# Fitting a minibinder to a Clostridium sigma factor

One tyrosine on the target meets both helices of the starting binder, lying against valines from the first and a phenylalanine from the second. The target is a Sigma-70 family RNA polymerase sigma factor from Clostridium, and the binder is a 94-residue minibinder. All structures and binding effects here come from prediction, not measurement.

Target sequence: MDKEIYSLIKKRSEKGMELLINEYAPLIKAIVKKHLYNFPQYHEECINDVYLKIWNNITSFDKEKNILKNWIAAIAKYRAIDYKRKYLKTLEHINVKLEM

Starting binder: SRRRLRRRIRRLKRELEIVDVRELIFSIIVDAIVEILEFIGRLIERYGSAEDRRRFREFIRALVELFTRIEAAQDREWDRLMRELSEAERELRR

That tyrosine is target Y87. Each variant is built on the template, meaning the best design so far, and compared with it.

## V to F at 34, I to E at 44, E to Y at 45

In binder helix 1, V34 nestles against target Y87, T90 and L91, I44 against L98, and E45 pairs with K97. According to the prediction, these swaps make the binder worse at holding the target, so the template stays. No reliable pose emerges. Crowding near Y87 or a charge beside L98 could be responsible.

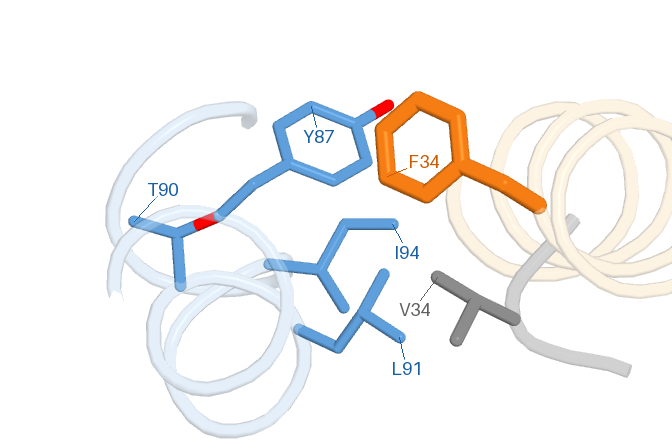
V to F at position 34, with the old side chain gray, the new one orange, and target Y87, T90, L91 and I94 blue. The close-ups each come from a single predicted structure, whose polar contacts are dashed; only those that persist from model to model count as bonds in the text.

## R to Q at 61

Binder R61, in helix 2, forms a salt bridge with target E99. The glutamine variant shows essentially unchanged predicted binding and is not kept. Q61 only grazes target N95, suggesting that the salt bridge contributes little.

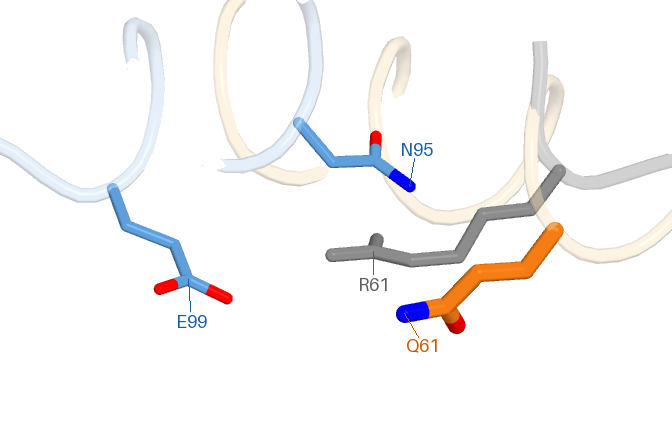
R to Q at position 61, near target N95 and E99.

## D to Y at 20, V to L at 34, E to D at 89

Binder D20 pairs with target K34, V34 sits on the Y87 patch, and E89 hydrogen-bonds to N70. Relative to the template, the swaps are predicted to disfavor complex formation, and are dropped. The variant cannot be placed with confidence, so contacts cannot identify a culprit.

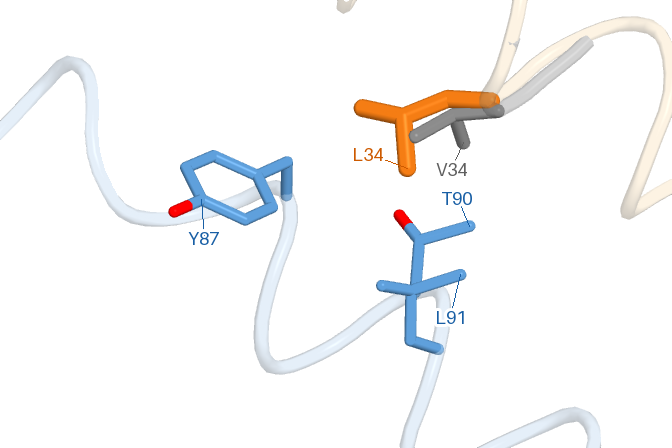
V to L at position 34, overlaid on the template's pose beside target Y87, T90 and L91.

## E to Q at 23, R to Q at 57, V to L at 64

Binder E23 pairs with target K77, R57 lies along N95, L98 and E99 while bonding to the L98 backbone, and V64 touches L88 and L91. The computed result is a regression from the template, which stays. With no trustworthy pose, lost charges and added bulk both remain possible causes.

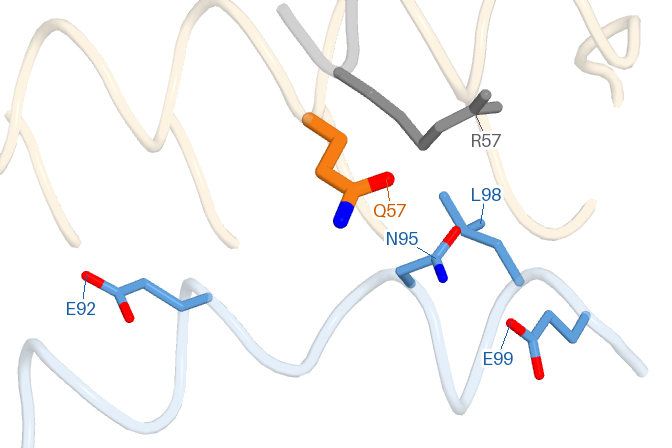
R to Q at position 57, near target E92, N95, L98 and E99.

## W to F at 78, D to N at 79, E to F at 89

In binder helix 2, W78 rests on target A74, K77 and Y78, while D79 hydrogen-bonds to Y78 and E89 to N70. Given these swaps, the variant is expected to roughly equal the template in binding, and is set aside. F78 and N79 keep their predecessors' partners, while F89 trades the hydrogen bond for packing against target I67.

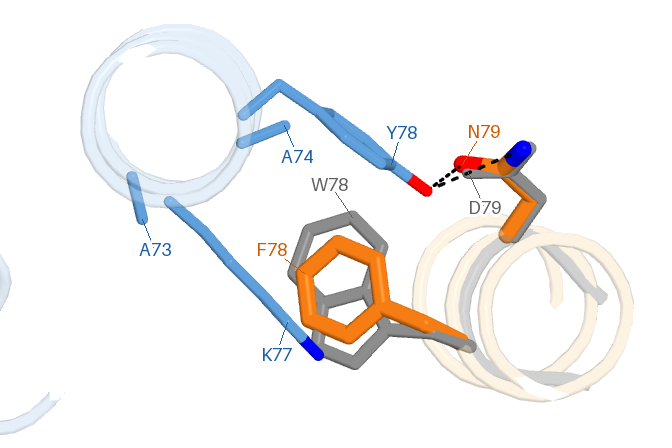
W to F at position 78 and D to N at position 79, with target A73, A74, K77 and Y78.

## W to F at 78

Now only the binder tryptophan on target A74, K77 and Y78 changes. I'd call this swap a predicted winner for binding, and it becomes the template. F78 keeps the same neighbors; elsewhere, binder D20 gains a salt bridge to target K77 and D31 loses its bond to N38. The smaller ring may let the helices settle differently, a benefit the accompanying swaps apparently masked before.

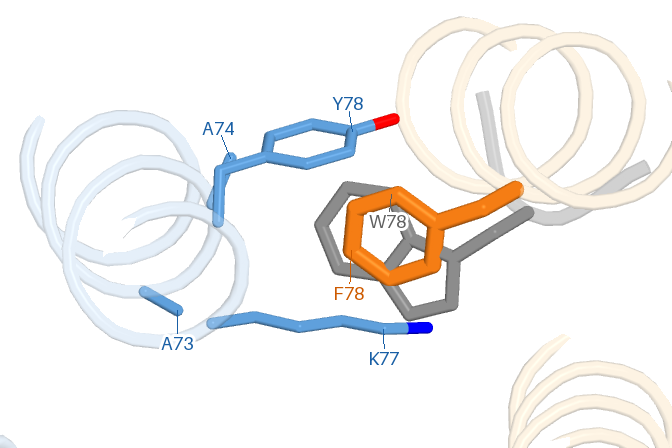
W to F at position 78, with target A73, A74, K77 and Y78.

## V to Y at 19

Binder V19, in helix 1, just brushes target K77. According to the prediction, tyrosine makes the binder no better or worse at holding the target, so valine stays. The ring leans on K77, but binder E23 shifts its salt bridge from K77 to K84, and R90 loses its pairing with target E64. The gains and losses may cancel.

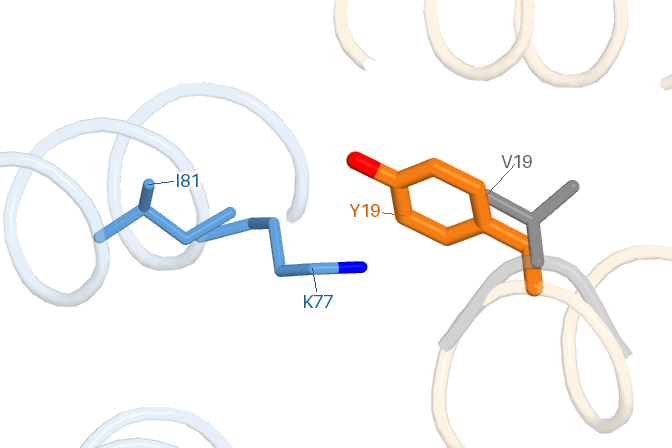
V to Y at position 19, near target K77 and I81.

## E to D at 45

In this template, binder E45 makes only glancing contact with target K97 and L98. The aspartate variant shows reduced predicted binding and is discarded. D45 sits against L98, perhaps holding its charge too close to a nonpolar surface. Distant binder R90 also loses bonds to target K63 and E64, so the cause may not be local.

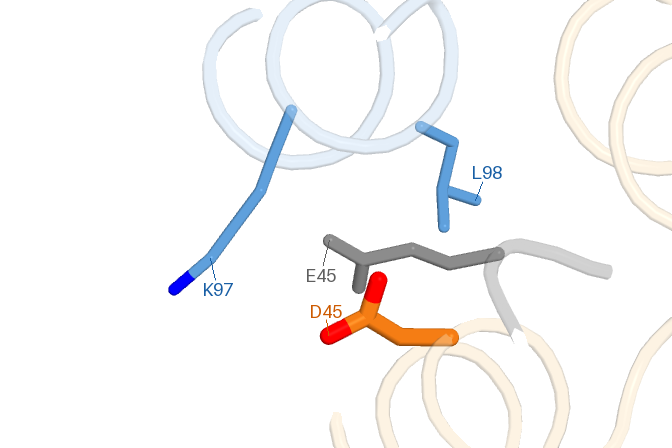
E to D at position 45, beside target K97 and L98.

## D to E at 20, S to A at 27, M to F at 82

Binder D20 bridges target K34 and K77, S27 touches K84, and M82 touches N70. In the model, these swaps seem to disfavor complex formation, and none is kept. E20 retains only K34, A27 merely skims N38, and F82 spreads over target L27, N70 and A73. The lost lysine contacts may outweigh that packing, though no swap is isolated.

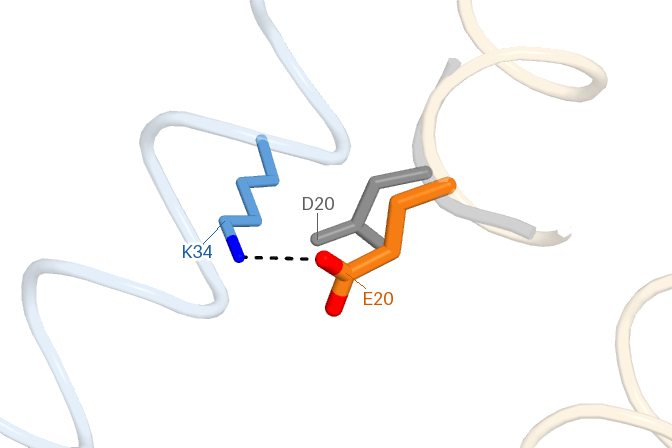
D to E at position 20 beside target K34, with the old binder overlaid on the new pose.

## R to I at 90

Near the end of helix 2, binder R90 lies along the target loop from E64 to I67, pairing with E64 and bonding to the K63 and E64 backbone. The computed result for isoleucine is a large improvement, giving a new template. I90 gives up those polar bonds and fits against K65, N66 and I67. Elsewhere, binder I28, D31 and E45 pick up target Y37, N38 and L98. A compact hydrophobe probably suits this loop because it costs less to immobilize and strip of water.

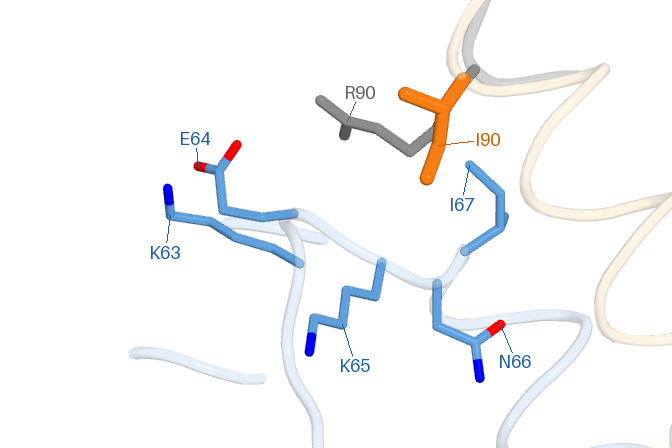
R to I at position 90, with the target loop from K63 to I67.

## I to Q at 90

Glutamine replaces the binder isoleucine lying against target K65, N66 and I67. The variant is expected to fall far short of the template in binding, so I90 stays. There is no dependable pose to inspect, but the result fits a loop that prefers a nonpolar partner to a flexible polar one.

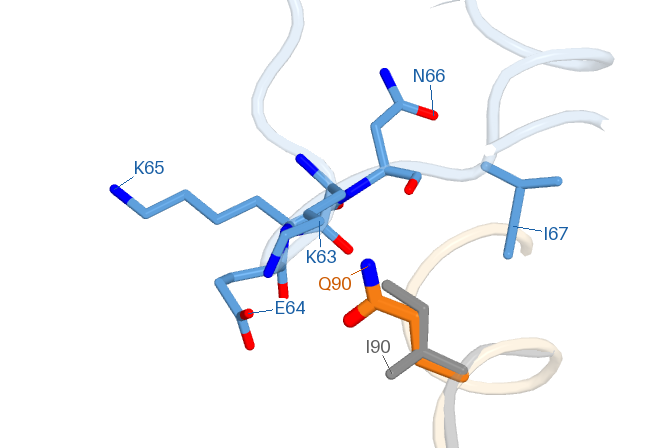
I to Q at position 90, overlaid on the template's pose beside target K63 to I67.

## D to Y at 31, R to D at 61, D to T at 75

Binder D31 hydrogen-bonds to target N38, R61 grazes N95, and D75 touches Y78 while pairing with R85. I'd call the combination neutral for predicted binding, and the template stands. Y31 reaches target F39, K84 and Y87, bonding to the K84 and Y87 backbone, and D61 bonds to N95. T75 loses the salt bridge, which might offset those gains.

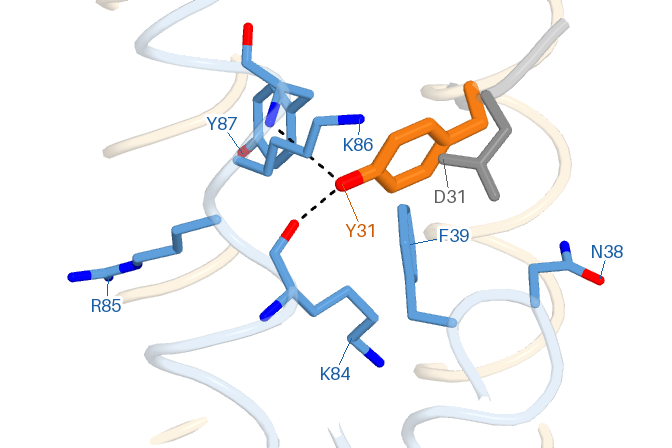
D to Y at position 31, among target N38, F39, K84 and Y87.

## D to Y at 31, F to W at 78, S to N at 86

Binder D31 bonds to target N38, F78 rests on A74, K77 and Y78, and S86 bonds to N66 and N70. According to the prediction, these swaps make the binder better at holding the target, and all three enter the template.

Y31 lies against target F39, K84 and Y87 and bonds to the K84 backbone, while W78 keeps the same neighbors. N86 preserves serine's bonds, and its longer amide also reaches the target I67 backbone. Positions 31 and 86 are plausible contributors, since phenylalanine earlier beat tryptophan at 78, but neither can be credited alone.

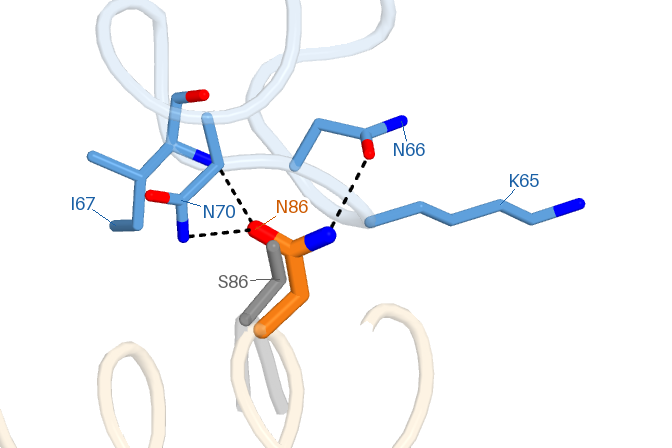
S to N at position 86, with target K65, N66, I67 and N70.

## R to D at 61

Binder R61 scarcely reaches target N95, and this swap reverses its charge. The variant shows about the same predicted binding and is not adopted. D61 hydrogen-bonds to N95, but as with glutamine, the position seems too peripheral to matter much.

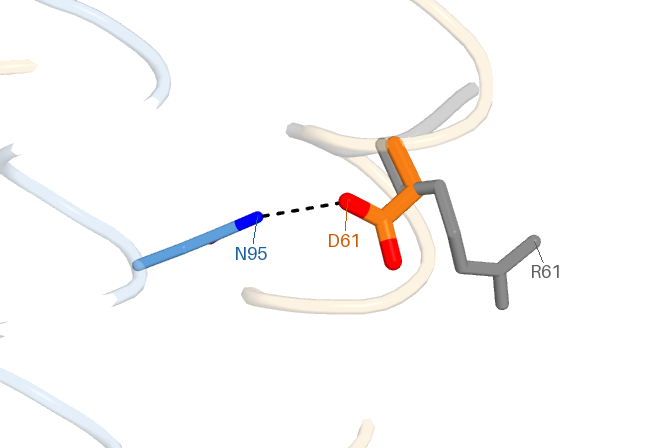
R to D at position 61, beside target N95.

## S to N at 27

Binder S27, in helix 1, tucks against target K84. Relative to the template, asparagine is predicted to strongly disfavor complex formation, so serine stays. N27 gains a hydrogen bond to K84, yet binder Y31 loses its bond to that residue's backbone, and D20 loses target H35 and K77. The larger side chain probably nudges the helix out of a better arrangement.

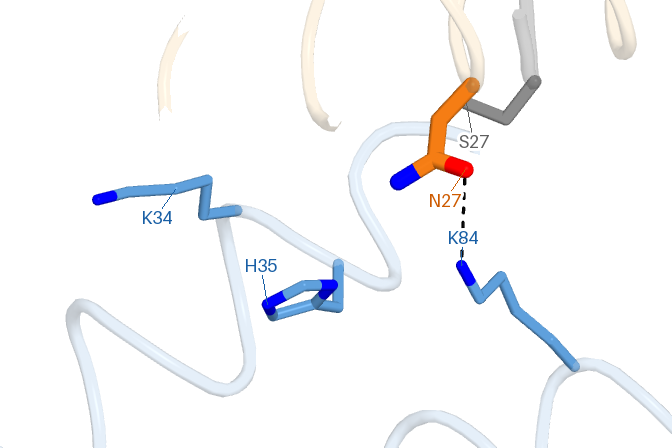
S to N at position 27, with target K34, H35 and K84.

## F to L at 56

Binder F56, in helix 2, covers target I94 and L98. The computed result for leucine is no real change, and the template stays. L56 keeps only L98, while binder I60 picks up I94, so neighboring hydrophobes may compensate for each other.

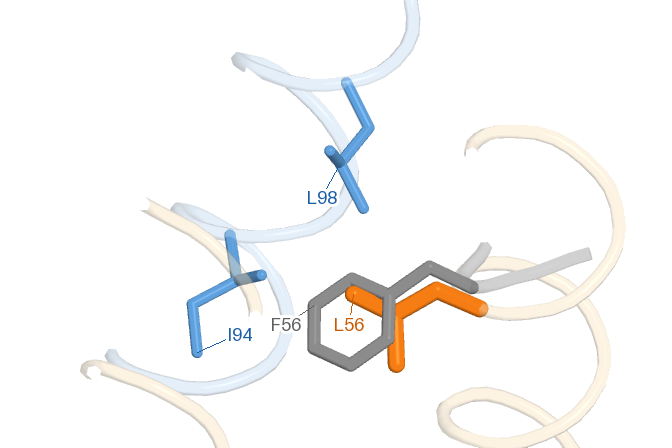
F to L at position 56, against target I94 and L98.

## E to L at 45

Binder E45 now rests against target L98. Given leucine here, the variant is expected to about equal the template in binding, and is not kept. L45 touches both K97 and L98, while binder V34 loses target Y87. The charge appears dispensable, but extra nonpolar surface brings no clear gain.

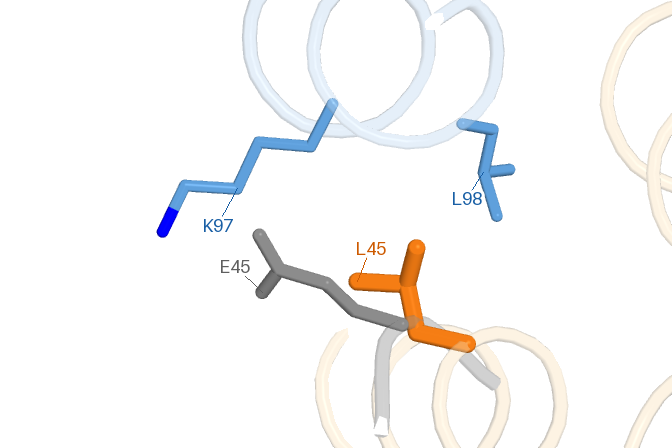
E to L at position 45, beside target K97 and L98.

## What this target wants from a binder

The best design carries D to Y at position 31, S to N at position 86 and R to I at position 90, with tryptophan restored at 78. It is predicted to bind far better than the start, with a confidently modelled interface.

Final binder: SRRRLRRRIRRLKRELEIVDVRELIFSIIVYAIVEILEFIGRLIERYGSAEDRRRFREFIRALVELFTRIEAAQDREWDRLMRELNEAEIELRR

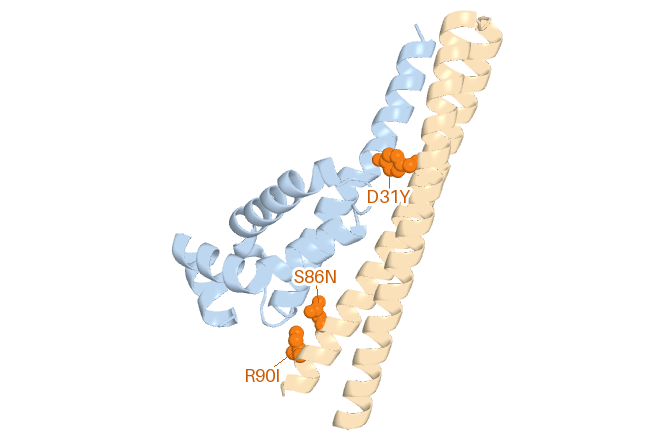
The final complex, with the target pale blue, the binder pale orange, and side chains that differ from the start as orange spheres.

Most clearly, the predictions favor a compact hydrophobe at binder position 90, against target K65, N66 and I67. They also favor an aromatic at 78, where phenylalanine wins the only isolated comparison. Tyrosine at 31 and asparagine at 86 both reach target backbone, though their support comes from a combined swap.

The modelled interface also rests on nonpolar binder V30, V34, I44, F56, I60, V64 and F67, covering the target helix from Y87 to L98. Acidic binder D20 meets target K34 and K77, while E71 and D75 meet R85. Most of these positions are not tested singly. Position 61 tolerates neutral or reversed charge, and 45 and 56 accept leucine.

The predictions argue against arginine or glutamine at binder position 90, aspartate at 45 and asparagine in place of the small serine at 27. Extra bulk at 34 is suspect, although it appears only alongside other swaps. Above all, they favor judging a new hydrogen bond together with whatever it displaces.